Reading a nanobody interface on a HAD-IA family hydrolase, one candidate at a time

The target is a HAD-IA family hydrolase from Desulfovibrionaceae, possibly one domain of it: MNMKYPGAVLFDMDGVIFDSEPIHERIFIEYAAELGFVCPPEEYRHLIGTSSVTQWRLMKEKHHLPDAPQALSDEKMAHYKTFLAASSGLRPISGIPTLLNDLTMHDIPFALASSNTTDVIEATLKAIGLHTVITTIVGGNDVPQAKPAPDIFLLAAKKLKVPPKDCLVIEDSTNGILAARRAGMRSLGFNNPNSPGQQLHTADFECSSLEGLTVNELCHIFTHPPK
The starting binder is a nanobody, with residues numbered sequentially along the chain: QVQLVESGGSLVQPGGSLRLSCAASGRIDDLRAVGWFRQAPGKEREFVAAIWLAVDVKNYADSAKGRFTLSRDNTKNTVYLQMNSLKPDDTAVYYCAALDRDNDDVTNIDYYYWGQGTQVTVSS

Here is the predicted structure of the unmutated complex.
């Protein structure tokens, strides 16, 4: 009997497991005020999709900040990590806990593959109560090239001992979906409204909600259309 | 028993748009998926797009990605295929089909309900 389930599920973190962008916006604006300038939310939202260092380079130029862009980026991230450590009541994205439980009950391995550093990943998982559930992680600091290079997903699949062709990647970003394709993996593009401007049409599947996803539904989706 | 009726096929110029409809005789919420397939003369039938109705997951063939969009109207028990930027290679009879809900069957080759087809012609 051939199982038609995905052999593994690989999750992006930001915008898939945890809706981090509203928090990044809040911390960015608060840190801007600490530095002595106002960043309107609309202006920040135009920066979504660029690197933190690029965002702070632009703010440095516009507001004549003395600090190096990397130093501003590092300090903003320190504020973010402090927020995660101090917070209570942070929750995973709706549908994720149920899906992870269902994967566990069906013995389907899963991993988290995030562009963040491993320490940010661990802090996030602790803050949302998933640090004992998601134990296989790959951070951006574990691979030589970031998304859209396939490295992060290939390493995650290797850790799970599952061939790339049997992996399903759940992603919310253009770069993540391209990384999955380059890794030889199928992708489910999650249209998170807090991640605007993503070209999810390049994924094998796309959805606007992770609620109701079970192993049974993924099995039918992953095997469709049959060859 | 579910009957499917396609409509909206027409003759269009390259670059044009069409909207195909697949009307079901019963509630589409009782189906696992509704798919669109096409068959050009002398070619095998090929997959175009499908929507998974319980979870609203959409799946597109490479030839359709970025140009075709699925939607549905549950009050009319209808699934739509919006086709934009049409090319002569899109000329085919387009069929809708339904994948019945299976209790635990993980193979999804059971598209049992097929419509009659609607002709789309993109003339150069």
């Amino acid at each position: 009997m051939n199982m038609k389930y995905p052999g593994a599920v690989l999750f992006d973190m930001d915008g898939v497991i945890f809706d981090s962008e509203p928090i990044h916006e809040r911390i960015f604006i608060e840190y801007a005020a600490e530095l002595g300038f106002v960043c309107p939310p609309e202006e920040y939202r135009h920066l979504i999709g660029t690197s933190s260092v690029t965002q702070w380079r632009l703010m440095k130029e516009k507001h004549h900040l003395p600090d190096a862009p990397q130093a501003l980026s590092d300090e903003k991230m320190a504020h973010y990590k402090t927020f995660l450590a101090a917070s209570s009541g942070l929750r995973p994205i709706s549908g994720i806990p149920t899906l992870l439980n269902d994967l566990t009950m069906h013995d389907i391995p899963f991993a988290l593959a995030s562009s963040n550093t491993t320490d940010v990943i661990e802090a996030t998982l602790k803050a949302i109560g998933l640090h004992t559930v998601i134990t296989t992680i790959v951070g951006g600091n574990d691979v030589p090239q970031a998304k859209p290079a396939p490295d992060i997903f290939l390493l995650a699949a290797k850790k799970l001992k599952v061939p790339p062709k049997d992996c399903l990647v759940i992603e919310d970003s253009t770069n993540g979906i391209l990384a999955a394709r380059r890794a030889g993996m199928r992708s489910l593009g999650f249209n998170n409204p807090n991640s605007p401007g993503q070209q999810l049409h390049t994924a094998d599947f796309e959805c606007s909600s992770l609620e109701g996803l079970t192993v049974n539904e993924l099995c039918h989706i992953f095997t469709h259309p049959p060859k | 028993q579910v009957q499917l009726v396609e409509s909206g096929g027409s003759l269009v110029q390259p670059g044009g748009s069409l909207r195909l409809s697949c009307a079901a005789s019963g509630r589409i919420d009782d189906l696992r998926a509704v798919g669109w397939f096409r068959q050009a003369p002398g070619k095998e039938r090929e997959f175009v797009a499908a929507i998974w109705l319980a979870v609203d997951v959409k799946n597109y063939a490479d030839s359709a990605k970025g140009r075709f969009t699925l939607s549905r109207d549950n009050t009319k028990n209808t699934v739509y295929l919006q086709m934009n930027s049409l090319k002569p290679d899109d000329t085919a009879v387009y069929y809708c089909a339904a994948l019945d809900r299976d209790n635990d069957d993980v193979t999804n080759i059971d598209y049992y309900y097929w419509g009659q087809g609607t002709q789309v012609t993109v003339s150069s």
Every structure and every outcome here is computed, not measured in a laboratory.

1. Q: What happens to affinity for the target when V57P, in CDR2, is introduced into the binder together with D105F and I109L, both in CDR3?
A: Predicted affinity falls, and by a large margin, so the starting design remains the best design so far. Before the change, the binder's V57 sits against the target's F205 and I221, D105 grazes H220, and I109 grazes P226. Afterwards the modelled complex has no dependable arrangement. Proline's rigid ring may disturb the CDR2 strand, but three mutations arrive together and none can be blamed alone.

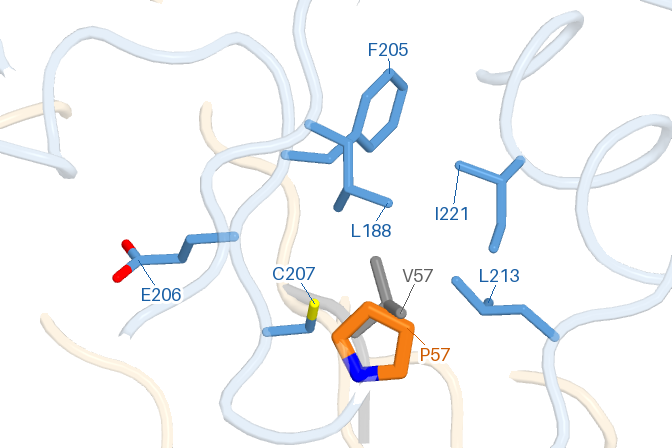
V57P, laid onto the earlier design's pose, with the target's F205 and I221 nearby; the old side chain is gray, the new one orange and the target's residues blue. The close-ups each come from a single predicted structure, whose polar contacts are dashed; the discussion ignores those that don't recur across predictions.

2. Q: True or false: the variant carrying A33L (CDR1), T107A and Y111N (both CDR3) binds the target less tightly than the best design so far does.
A: False; predicted binding is roughly equal, and the starting design stays in place. The binder's Y111 gives up a hydrogen bond to the target's H224, and N111 finds no lasting partner. V106 also loses its contacts with C219 and T223, while D104 now leans on H220. That new contact may offset some of the losses, though the trio hides what each mutation does.

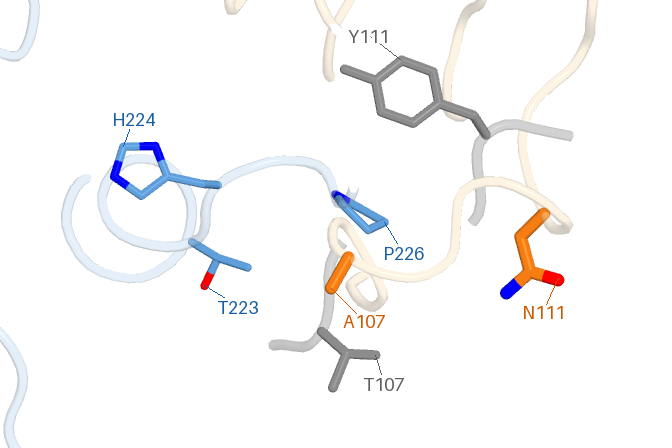
T107A and Y111N, with the earlier binder laid onto the new pose, near the target's T223, H224 and P226.

3. Q: I only have budget for variants that improve binding. Does I109V, a lone mutation in CDR3, qualify?
A: It doesn't; predicted binding goes down, and the starting design is kept. Valine is one carbon smaller than isoleucine, yet V109 rests more firmly on the target's P226 than I109 did. What disappears is the backbone hydrogen bond from the binder's V106 to T223. Candidate 2 loses that bond too without an overall drop, so the contacts don't fully explain this result.

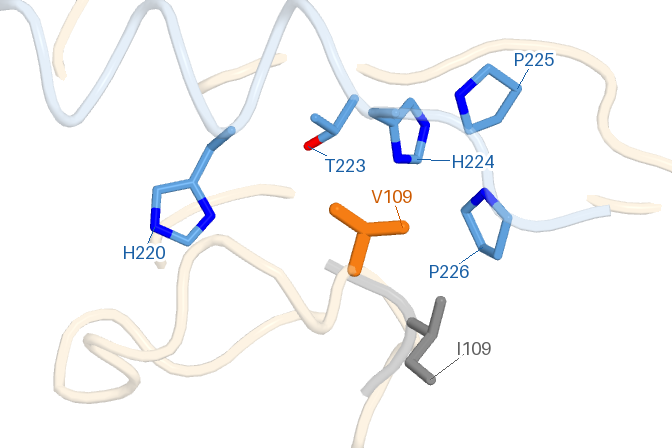
I109V beside the target's T223, H224 and P226.

4. Q: Which better describes the variant with R32Q (CDR1), D102E and N108S (both CDR3): a stronger binder than the best design so far, or a weaker one?
A: Neither; it is predicted to bind about equally, so nothing is carried forward. The binder's R32 forms a salt bridge with the target's E217 and lies against H220. Q32 has no charge to offer E217, but it hydrogen-bonds to H220 and still lies against it. That polar contact probably makes up for some of the lost charge pairing. Positions 102 and 108 have no steady partner before or after.

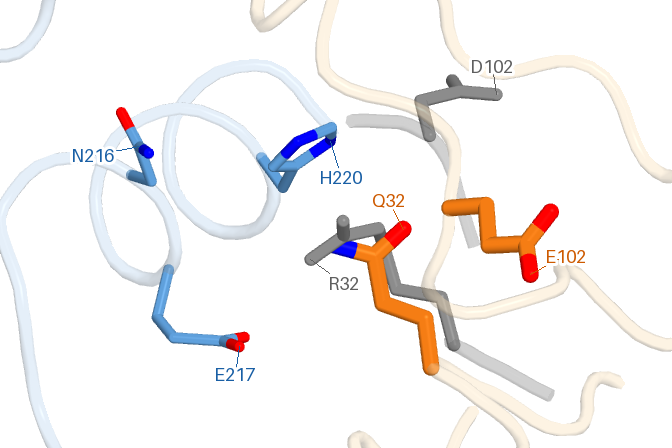
R32Q and D102E, with the target's E217 and H220.

5. Q: Comment on whether A33L (CDR1), D100P and T107A (both CDR3) together favour or disfavour binding to the target.
A: They favour it: predicted binding improves, and all three mutations are carried forward in a new best design so far. None of the original residues has a steady contact. Afterwards L33 skims H224, A107 skims H220, P100 still touches nothing, and the binder's W52 gains contact with F205. Proline may help by stiffening the loop, but the contacts can't confirm it, and the credit can't be divided.

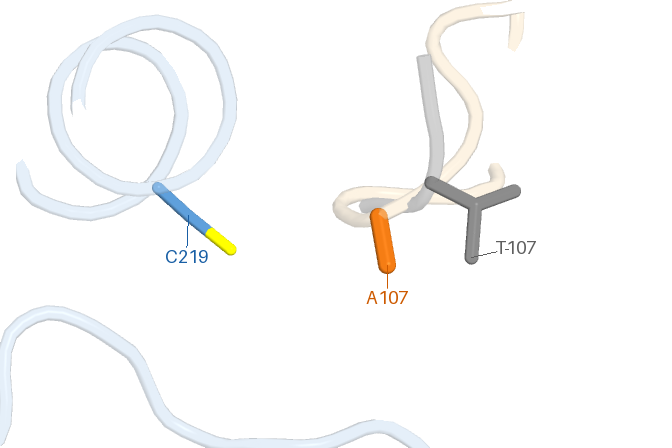
T107A in CDR3, near the target's C219.

6. Q: Is binding better after R101H, a single mutation in CDR3, or not?
A: Not better; it is predicted to be unchanged, and R101 stays. The arginine only brushes the target's E217, and H101 loses even that. Meanwhile the binder's F47 reaches P226 and W52 gains a hydrogen bond to H220. A marginal contact was probably cheap to lose, especially with R32 still paired to E217.

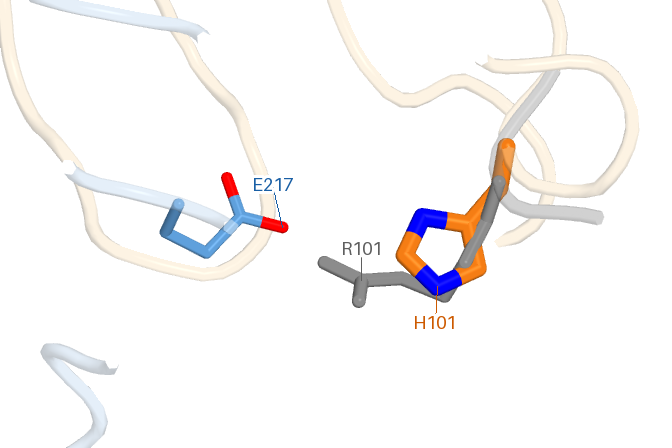
R101H, with the target's E217.

7. Q: What happens to affinity for the target when V106A, in CDR3, is introduced into the binder?
A: Predicted affinity holds steady, and V106 is retained. In the current best, V106 lies against the target's C219, and its backbone hydrogen-bonds to H220. A106 keeps the first contact and loses the second. The smaller side chain is evidently enough to cover C219, and that may be why so little changes.

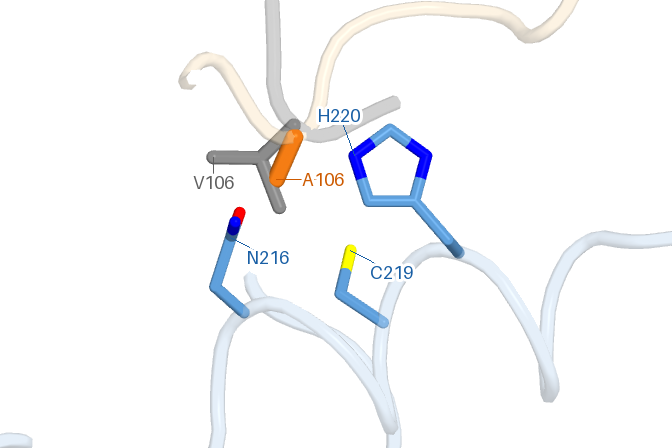
V106A, beside the target's C219 and H220.

8. Q: True or false: the variant with V55L and D56L (both CDR2) and N108L (CDR3) binds the target less tightly than the best design so far does.
A: True, it is predicted to bind far less tightly, and all three are dropped. The listed contacts hardly move: L55 still covers G212, L213 and E217, L56 still grazes E206 and C207, and position 108 shifts its light touch from H220 to T223. Swapping a charged and a polar residue for greasy ones may carry a cost, but the contacts don't account for so large a fall.

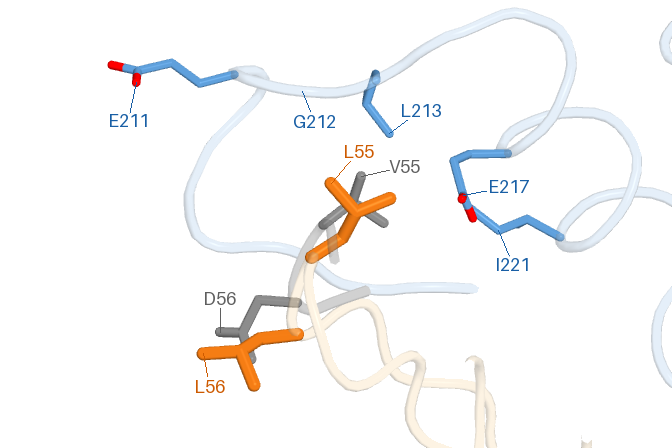
V55L and D56L, near the target's G212, L213 and E217.

9. Q: I only have budget for variants that improve binding. Does W52S (CDR2) with D105S and A107L (both CDR3) qualify?
A: It doesn't; predicted binding goes down sharply, and the best design so far stands. The binder's W52 spreads over F205, H220, I221 and H224 on the target, while D105 and A107 merely graze H220. With the mutations, no trustworthy arrangement emerges. Serine is far too small to cover the tryptophan's surface, a likely contributor, though the other two changes may matter as well.

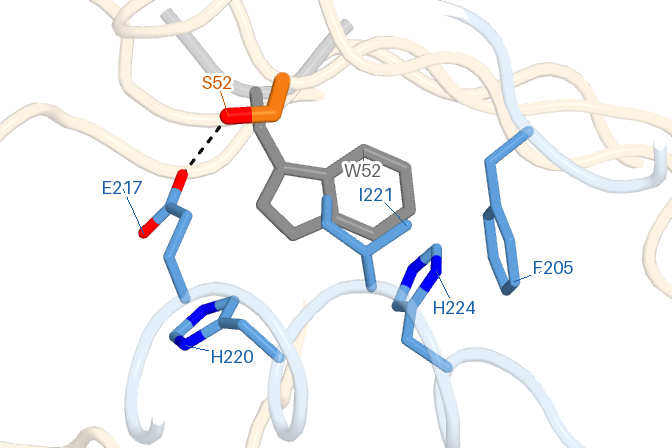
W52S, with the target's F205, H220, I221 and H224.

10. Q: Which better describes the V57R variant, a single CDR2 mutation: a stronger binder than the best design so far, or a weaker one?
A: A weaker one, by a wide predicted margin, so V57 stays. The valine is tucked against the target's L188, F205 and I221, all greasy residues. Arginine is long and charged, a poor match for such surroundings, and the modelled complex loses its reliable arrangement. Here the mutation stands alone, so the drop belongs to it.

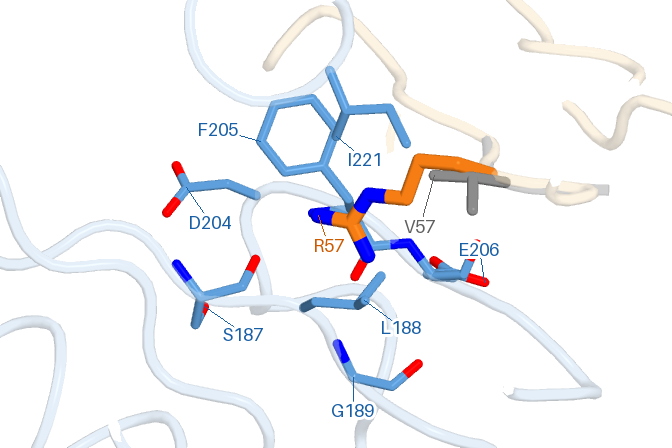
V57R, laid onto the earlier design's pose, near the target's L188, F205 and I221.

11. Q: Comment on whether W52Y (CDR2), V106I and N108H (both CDR3) together favour or disfavour binding to the target.
A: They disfavour it: predicted binding worsens, and none is kept. Y52 holds on to I221 and adds P226, but gives up F205, H220 and H224. I106 keeps its backbone hydrogen bond to H220 yet leaves C219, and H108 touches nothing steadily. The binder's Y111 also loses its hydrogen bond to H224. The reduced aromatic coverage at position 52 may contribute, but the three changes aren't separated.

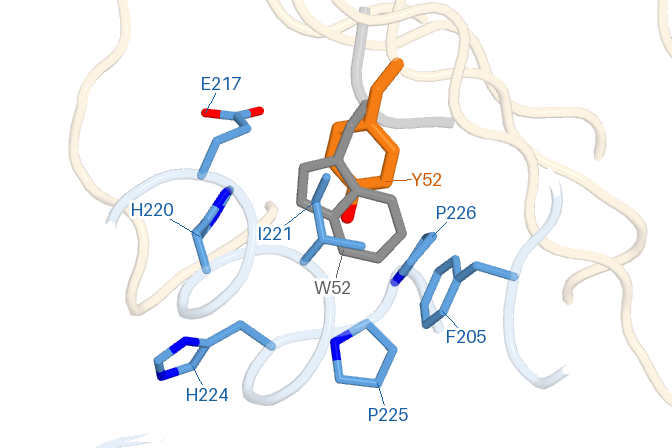
W52Y, with the target's H220, I221, H224 and P226.

12. Q: Is binding better after D29S (CDR1), K58L (CDR2) and A107L (CDR3), or not?
A: Not. It's predicted to be worse, and the best design so far is unchanged. Position 58 pairs with the target's E206 backbone to backbone, so the bond survives the swap to leucine. D29 has no steady contact before or after, and L107 loses a faint touch on H220. The binder's F47 even gains P226. The contacts offer no clear reason for the decline.

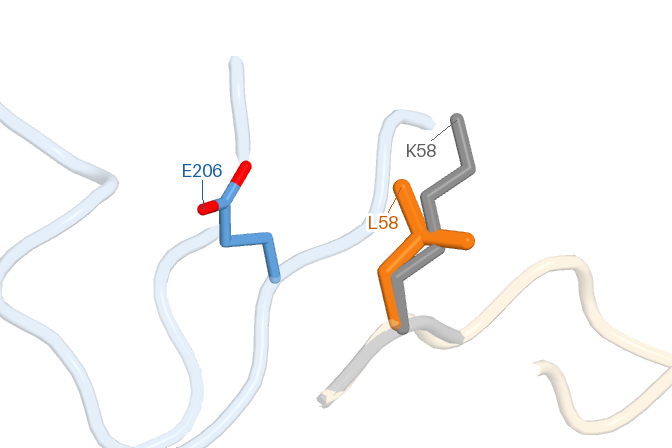
K58L, beside the target's E206.

13. Q: What happens to affinity for the target when W52F, a lone CDR2 mutation, is introduced into the binder?
A: Predicted affinity rises, and F52 is carried forward in a new best design so far. The phenylalanine gives up F205 but stays against H220, I221 and H224, and the binder's L33 now settles on H224. A smaller aromatic ring may leave room for that neighbour while still covering the patch.

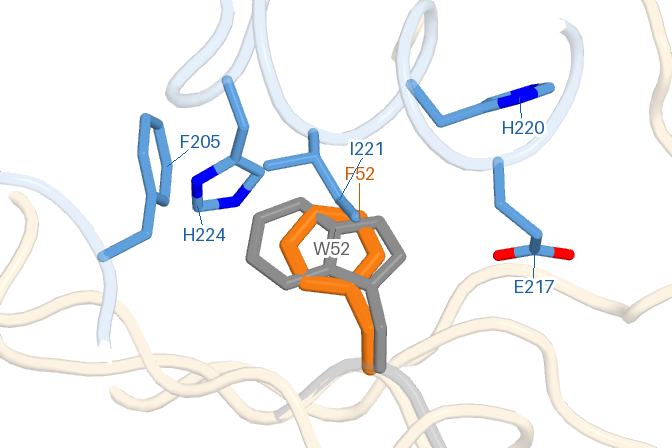
W52F, with the target's F205, H220, I221 and H224.

14. Q: True or false: the variant with R32G (CDR1), L99Q and Y111W (both CDR3) binds the target less tightly than the best design so far does.
A: True, it is predicted to bind far less tightly, and all three are rejected. R32 gives the binder a salt bridge to E217 and a hydrogen bond to H220; G32, with no side chain, offers neither. W111 loses Y111's contacts with H224 and P226, and Q99 loses a faint touch on H220. Losing both anchors likely hurts, though their shares are unknown.

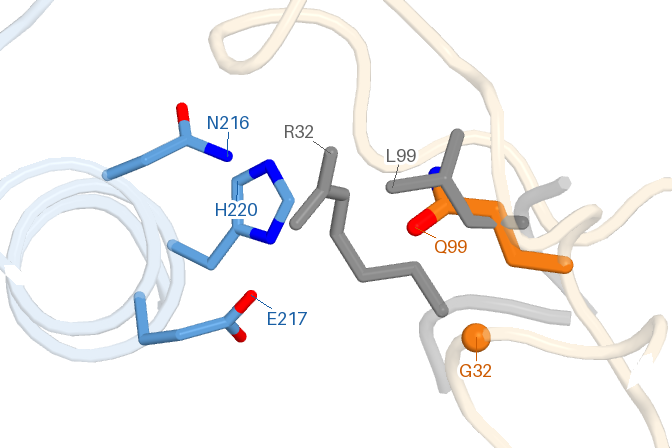
R32G and L99Q, near the target's E217 and H220.

The overall best is the design from candidate 13, which carries A33L, W52F, D100P and T107A and is predicted to bind far better than the start, with moderate confidence in its modelled interface: QVQLVESGGSLVQPGGSLRLSCAASGRIDDLRLVGWFRQAPGKEREFVAAIFLAVDVKNYADSAKGRFTLSRDNTKNTVYLQMNSLKPDDTAVYYCAALPRDNDDVANIDYYYWGQGTQVTVSS

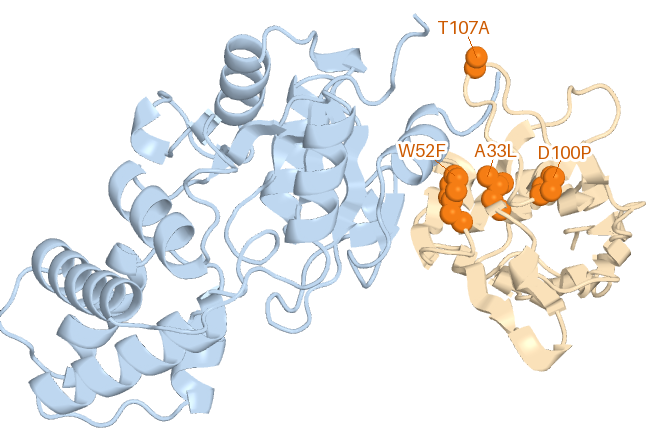
The whole final complex, target pale blue and binder pale orange, with the side chains that differ from the start as orange spheres.

What does this target want from a binder? The predictions favor a greasy, aromatic centre with polar anchors around it. Position 52 wants a ring over H220, I221 and H224: phenylalanine does best, while tyrosine and serine appear only in losing combinations. Position 57 wants a compact greasy residue against F205 and I221; arginine fails there alone, and proline fails in company. Position 32 should offer H220 a hydrogen bond. Arginine adds a salt bridge to E217, glutamine seems tolerable, and glycine belongs to a failed trio.

Keep I109, since even valine costs binding. Y111 is a sensible choice for reaching H224 and P226, although asparagine was tolerated in an early combination. Position 106 accepts alanine. L33, P100 and A107 come as a proven set only in prediction, with their separate worth unknown. Avoid charge in the pocket around F205, and be wary of adding leucines at 55, 56, 107 and 108, which appear here only in losing combinations.